Side-chain changes in a minibinder against a haloacid dehalogenase-like hydrolase

The binder covers a surface of helices and adjoining loops on a haloacid dehalogenase-like hydrolase from Sphingobacteriaceae, where aromatic and aliphatic side chains lie among polar and charged ones. All structures and effects described here are computed from models of the interface, and none is measured.

Target sequence: MKSYKEYPSDKNVFLFELDDILYPKKDYILQVYYLFSNFIEFTETTPDSKSLLSFMQKQYEEYGEDGMFDKIKEQFGLAEQYREKFGRIHVQAHLPLKLLLFPETTQLLQDLQDAGKNVAILTKGNPLEQLNKLKHIDWQGLDKGMKVYFIDELNFRNIEPISYIADEFRIQPEEIAIIE

Starting minibinder, 93 residues: DDDLLNAGGEGEDDPDNFTEQDLIEMYRRQGLSEENIALLRRLILKLARSGKFAFPKIDDPESSLKSDVRFIAKVLPFLTPEELIAVIKKFLN

This is the structural model for those sequences.
């Protein structure tokens, strides 16, 4: 990630991606998996929560989250009825721990605020899940006035995000710095 | 592993300070009867006393029950009221 000094002075709006740019995506996903694994042990007794969590963590770290429920079914025989619940908890999780910003991101956000620059989020993914992540970040007061834009929602509406955001801030697109 | 245990902040302004009372108010607003709310409290206490459903801790055993109740209150809210009632019936009757 570039420091503030490395950006041209004519950049006036700074658009951040969320996952792995502001904070480590792993910190959200593993807490979701922790909650789900405890629910499963409670309801089914087996698999135990530690075994299920360890499996999901290993699969996530090697292959990402795609097809995770199918992998759980294959490995542990978990009933299909839990697929919808697994999906739902990604959107609705109440995390036990706050999500912490990367230290360099914290510094950049502070420098941008001190310089009077505008900061916004432009993020891909399910908007409801992304909102839940934003709710759980410890912003340290650096989120004041921050707008959030969802790439998938804008694309569904056939709206090009950069021009749209430039219009909202009343600037030229060339004044936007994208941090992704 | 240590990153997850060391990542948290604490305090009353924690963005997700979701408690048992918050869980109860959530389900009450969704139409859960006071009888089923009483059963929910009993379920949470039973689960907390089992010792199987806790966020990892380093210190005080007495605070463990309160922390376990708080953790279980975070595990349950993704369930619909109907799913919750089914879980209650399975484990209290």
């Amino acid at each position: 990630m570039k420091s503030y000094k490395e950006y041209p002075s004519d950049k006036n709006v700074f658009l951040f991606e969320l996952d792995d740019i502001l904070y480590p995506k792993k910190d959200y996903i593993l807490q979701v998996y922790y909650l789900f694994s405890n629910f499963i042990e409670f309801t089914e007794t087996t698999p135990d929560s530690k075994s299920l969590l360890s499996f999901m963590q290993k699969q996530y770290e090697e292959y990402g989250e795609d097809g995770m429920f199918d992998k759980i079914k294959e490995q542990f025989g978990l009933a299909e009825q839990y697929r919808e619940k697994f999906g739902r908890i990604h959107v609705q999780a109440h995390l036990p721990l706050k999500l912490l910003l990367f230290p360099e991101t914290t510094q950049l956000l502070q420098d941008l605020q001190d310089a009077g620059k505008n900061v916004a989020i432009l993020t891909k993914g399910n908007p409801l899940e992304q909102l839940n992540k934003l709710k759980h970040i410890d912003w340290q007061g650096l989120d004041k006035g921050m707008k959030v834009y969802f790439i998938d929602e804008l694309n569904f509406r056939n709206i090009e995000p950069i021009s749209y955001i430039a219009d909202e801030f009343r600037i030229q697109p060339e004044e936007i710095a994208i941090i992704e | 592993d240590d990153d997850l245990l060391n990542a948290g902040g604490e305090g009353e302004d924690d963005p997700d300070n979701f408690t048992e009372q918050d869980l109860i108010e959530m389900y009450r607003r969704q139409g859960l009867s006071e009888e089923n709310i009483a059963l929910l409290r009993r379920l949470i206490l039973k689960l907390a006393r089992s010792g199987k459903f806790a966020f990892p801790k380093i210190d005080d055993p007495e605070s463990s029950l309160k922390s376990d109740v708080r953790f279980i209150a975070k595990v349950l809210p993704f369930l619909t009221p109907e799913e919750l009632i089914a879980v209650i019936k399975k484990f209290l009757n």

Each variant changes the binder and is compared with the current lead, the best design up to that point.

Predicted affinity for the Phe53Arg variant goes down. In a binder loop, Phe53 rests against target Glu41 and Phe42, whereas arginine finds no lasting partner despite the nearby acid. The binder shifts, bringing its Leu5 onto target Leu134 and Trp139, but this apparently does not repay the lost aromatic packing. The starting design remains the current lead.

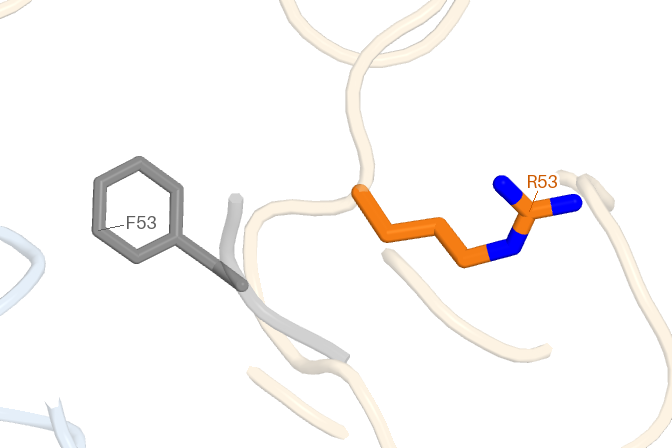
Phe53Arg with the old binder overlaid on the new pose, the old side chain gray and the new orange; target residues, blue in other close-ups, are too distant to be drawn. Each close-up shows one of several predicted models, with close polar atoms joined by dashes; the text goes by what most predictions agree on, which may be fewer bonds.

The pair Leu47Ile and Lys90Arg is evaluated for its effect on binding, and the prediction is unfavorable. In the binder's second helix, position 47 touches target Phe42 with either side chain. In the fourth, position 90 moves its hydrogen bond from the backbone of target Thr43 to that of Phe42. The pose shifts, separating binder Pro77 from target His94 and rearranging the contacts of binder Phe78. Even conservative changes can reseat an interface, although neither can be blamed alone.

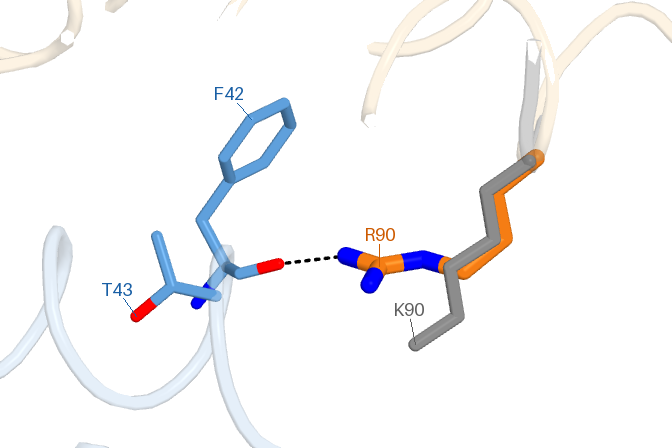
Lys90Arg beside target Phe42 and Thr43, with the old binder overlaid on the new pose.

In terms of predicted binding, Pro77Met with Leu79Phe is a large improvement over the current lead. Met77, in the binder's third helix, lies against target His94 as proline does. At loop position 79, leucine touches target Phe39 and Lys85, while phenylalanine spans Phe39, Phe42 and Thr43. Binder Glu83 loses its salt bridge to target Arg88. Fuller coverage of the aromatic patch plausibly outweighs that loss, but the two changes are not tested apart. Both are carried forward.

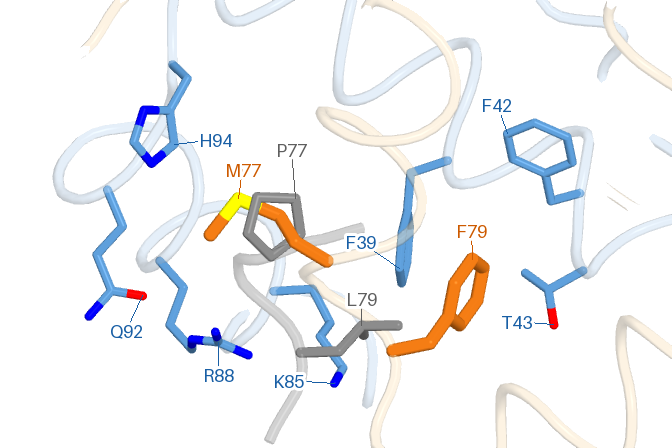
Leu79Phe and Pro77Met with target Phe39, Phe42, Thr43, Lys85, Arg88, Gln92 and His94.

Adding Phe71Tyr and Glu83Asp is expected to make binding weaker. Phe71, in the binder's third helix, sits among target Tyr34, Leu35, Asn38 and Pro96. Tyrosine hydrogen-bonds to Asn38 and the Tyr34 backbone but no longer packs against Tyr34. In the binder's fourth helix, the shorter Asp83 loses the salt bridge to target Lys85. Either loss could outweigh the new hydrogen bonds.

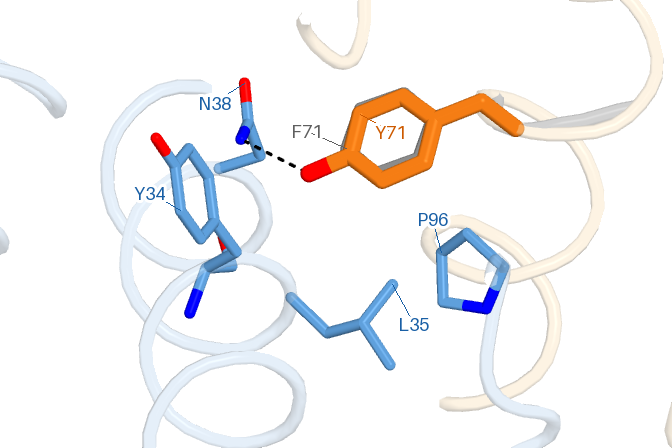
Phe71Tyr among target Tyr34, Leu35, Asn38 and Pro96.

Predicted affinity for the Phe79Glu variant falls sharply. The ring that covers target Phe39, Phe42 and Thr43 is removed, and the binder can no longer be placed reliably, so its new contacts are unknown. A carboxylate is probably costly to bury against so nonpolar a patch.

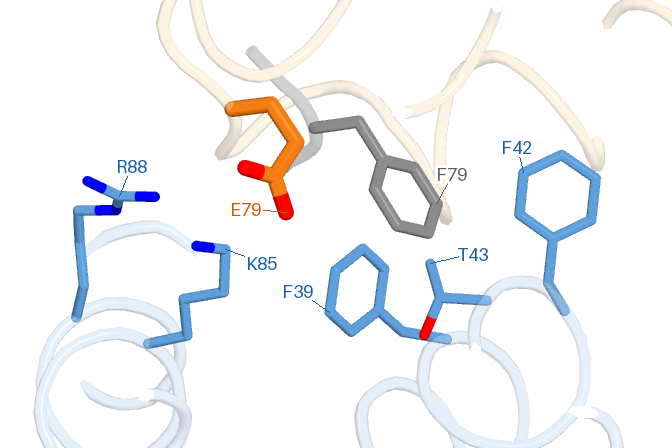
Phe79Glu with target Phe39, Phe42, Thr43, Lys85 and Arg88.

When Phe71Trp is modelled for its effect on binding, the call is unfavorable. Tryptophan keeps the contacts with target Leu35 and Pro96 but loses Tyr34 and Asn38. Both larger rings tried here give up packing against Tyr34, which suggests that the site matches the shape of phenylalanine.

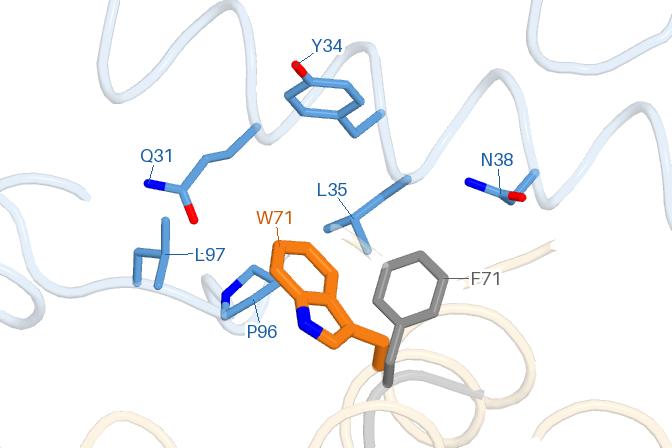
Phe71Trp with target Gln31, Tyr34, Leu35, Asn38, Pro96 and Leu97.

For computed binding, Asn6His with Phe79Tyr is neither a gain nor a loss. Binder loop residue Asn6 only grazes target Asp143, and histidine makes no stable contact. Binder Tyr79 stays against target Phe39 and hydrogen-bonds to its backbone and to Thr43, perhaps offsetting the lost packing with Phe42. Neither change is kept.

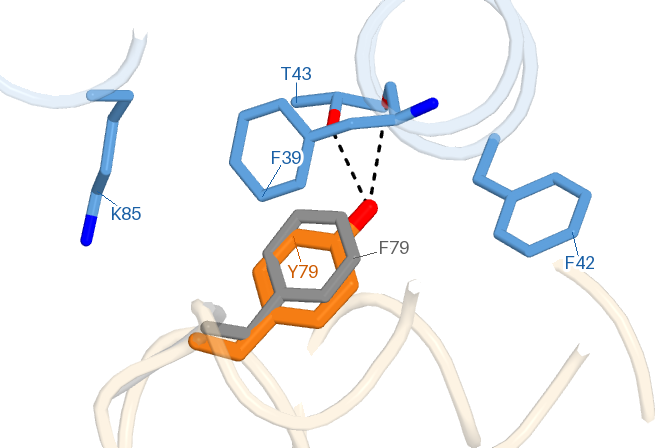
Phe79Tyr with target Phe39, Phe42, Thr43 and Lys85.

Adding Phe91Tyr to the binder is predicted to make binding tighter. This fourth-helix ring retains its contact with target Phe42, and the new hydroxyl reaches the backbone of target Glu41. The gain probably comes from adding a hydrogen bond without giving up packing. Tyr91 joins the current lead.

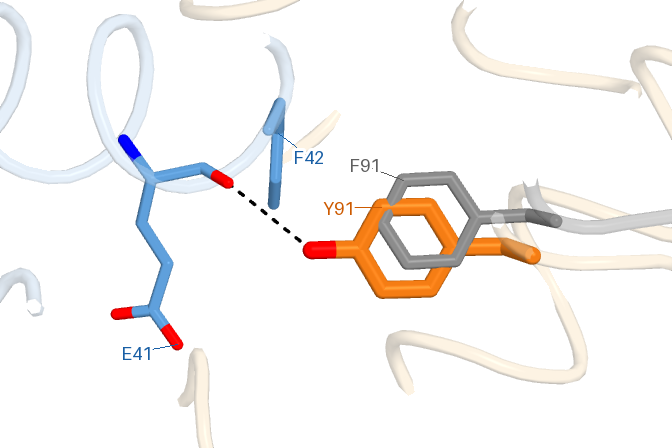
Phe91Tyr beside target Glu41 and Phe42.

Predicted affinity for the variant combining Met77Glu and Tyr91Val stays about the same. Binder Glu77 replaces packing against target His94 with a hydrogen bond, while the small Val91 loses both target Glu41 and Phe42. The pose shifts, and binder Glu12 and Asn17 engage the target loop at Lys98, His94 and Leu95. These gains may compensate for the missing tyrosine. The current lead is unchanged.

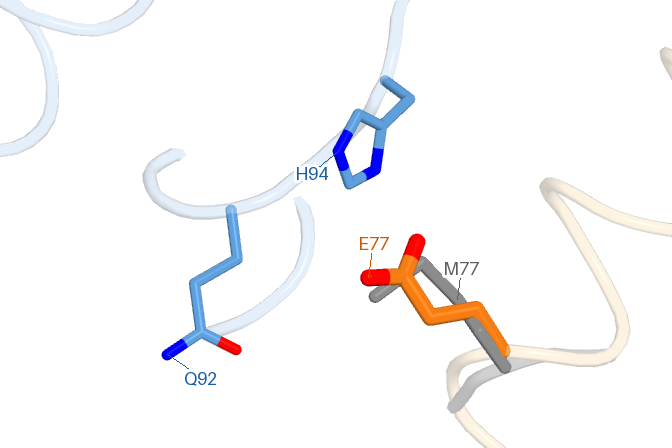
Met77Glu beside target Gln92 and His94.

Asp59Ile is assessed for its effect on binding, and the computed result is unfavorable. The aspartate, in a binder loop, has no regular target partner, whereas isoleucine meets target Leu30, Gln31 and Leu97. The added contacts do not explain the decline.

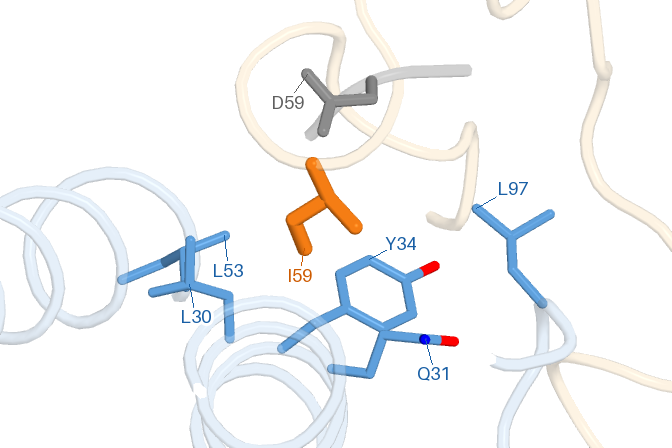
Asp59Ile near target Leu30, Gln31, Tyr34, Leu53 and Leu97, with the old binder overlaid on the new pose.

In terms of predicted binding, Lys52Leu with Phe79Trp is a large step backward. In the current lead, loop residue Lys52 forms a salt bridge with target Glu41, and binder Phe79 lies across target Phe39, Phe42 and Thr43. The variant yields no trustworthy bound arrangement. Leucine cannot make the salt bridge and tryptophan may be too bulky, but their effects cannot be separated.

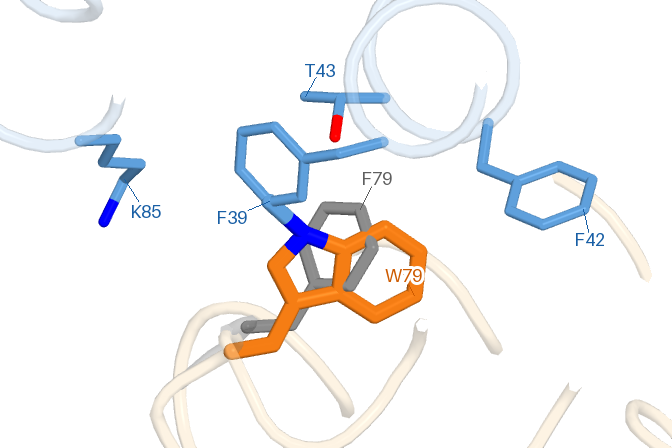
Phe79Trp with target Phe39, Phe42, Thr43 and Lys85.

Introducing Phe55Tyr and Met77Ala is expected to weaken binding. Binder loop residue Phe55 touches target Gln31, Tyr34, Pro96 and Leu97, whereas tyrosine keeps only Pro96, adding a hydrogen bond to its backbone. Binder Ala77 scarcely reaches target His94. Reduced packing at either position may be responsible, even though binder Pro15 gains contact with the same target loop.

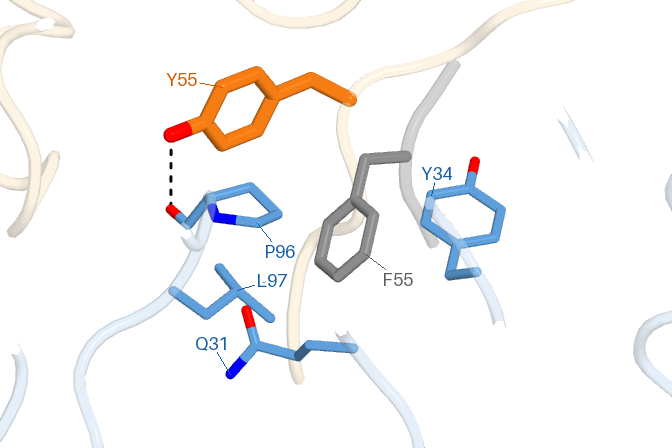
Phe55Tyr with target Gln31, Tyr34, Pro96 and Leu97.

Predicted affinity for the variant with Asp16Thr and Ser64Gln goes up. Binder loop residue Asp16 hydrogen-bonds to the target in the starting design but has no persistent contact in the current lead. Threonine settles against target Leu97 and Lys98, and neighboring binder Pro15 gains target His136. Position 64, in the third helix, has no stable target contact in either form. The contacts point to threonine, whose methyl group suits nonpolar packing, but an indirect contribution from Gln64 is possible. Both are carried forward.

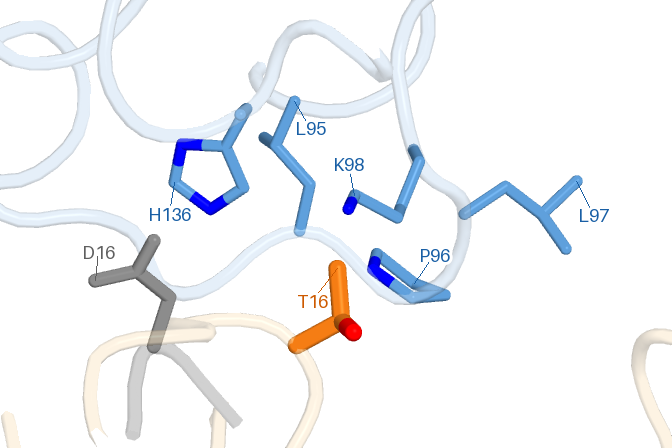
Asp16Thr near target Leu95, Pro96, Leu97, Lys98 and His136, with the old binder overlaid on the new pose.

Leu5Arg and Phe78Val are evaluated together, and the prediction for binding is strongly unfavorable. Leu5, in the binder's N-terminal loop, lies against target Trp139, Met146 and Val148, none of which arginine retains. Phe78, in the binder's third helix, reaches target Phe39, Arg88, Ile89, Gln92 and Ala93. Valine keeps only Phe39, Ile89 and the hydrogen bond from its own backbone to target Lys85. Each change removes hydrophobic packing, so both may contribute.

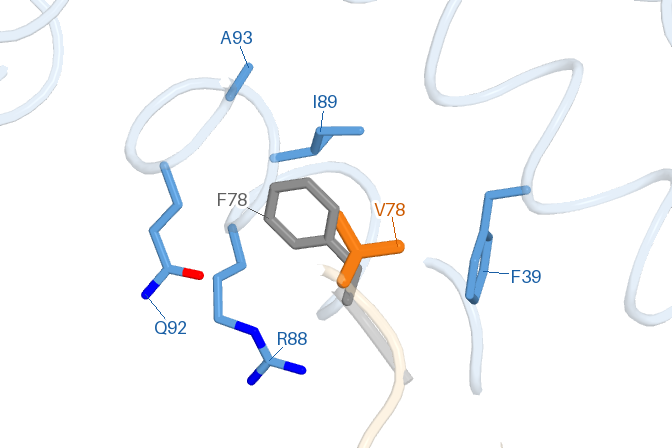
Phe78Val with target Phe39, Arg88, Ile89, Gln92 and Ala93.

For modelled binding, Phe18Asp is a step backward from the current lead. Phe18, in a binder loop, leans on target His94, and aspartate holds no contact in its place. The binder shifts, and its Pro15 loses target His94, Lys135 and His136. The ring may therefore help position the surrounding loop.

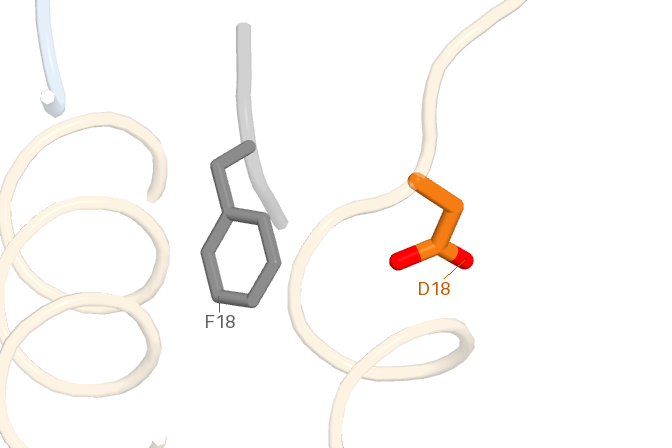
Phe18Asp with the old binder overlaid on the new pose and no target residue near enough to be drawn.

The best design overall carries Asp16Thr, Ser64Gln, Pro77Met, Leu79Phe and Phe91Tyr. It is predicted to bind far better than the starting design, and its interface is modelled with confidence.

Final sequence: DDDLLNAGGEGEDDPTNFTEQDLIEMYRRQGLSEENIALLRRLILKLARSGKFAFPKIDDPESQLKSDVRFIAKVLMFFTPEELIAVIKKYLN

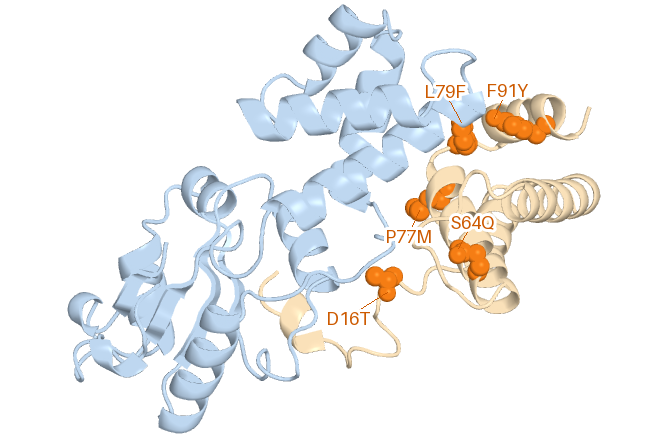
The final complex, with the target pale blue, the binder pale orange and side chains that differ from the start shown as orange spheres.

The predictions favor a binder that covers target Phe39 and Phe42 with aromatic side chains, supplied here by binder Phe53, Phe78, Phe79 and Tyr91. Binder position 79 suits phenylalanine and appears to tolerate tyrosine. At 91, tyrosine is preferred to phenylalanine, although valine breaks even when paired with Glu77. Near target Tyr34, phenylalanine is favored at binder position 71 and, less certainly, at 55. Along the target loop from His94 to Lys98, the favored binder presents Phe18, Thr16 and a side chain at 77 that reaches the histidine. Binder Leu5 on its hydrophobic patch and the salt bridges from binder Lys52 and Glu83 also seem worth keeping, although the evidence for these, as for positions 16, 55, 77 and 78, comes from paired changes.

The predictions disfavor replacing the rings at binder positions 18, 53 and 79 with charged residues, and placing tryptophan at 71 or possibly 79. A new hydrophobic contact is not sufficient, as isoleucine at 59 shows, and an added hydroxyl is favored here only where the ring keeps its existing packing.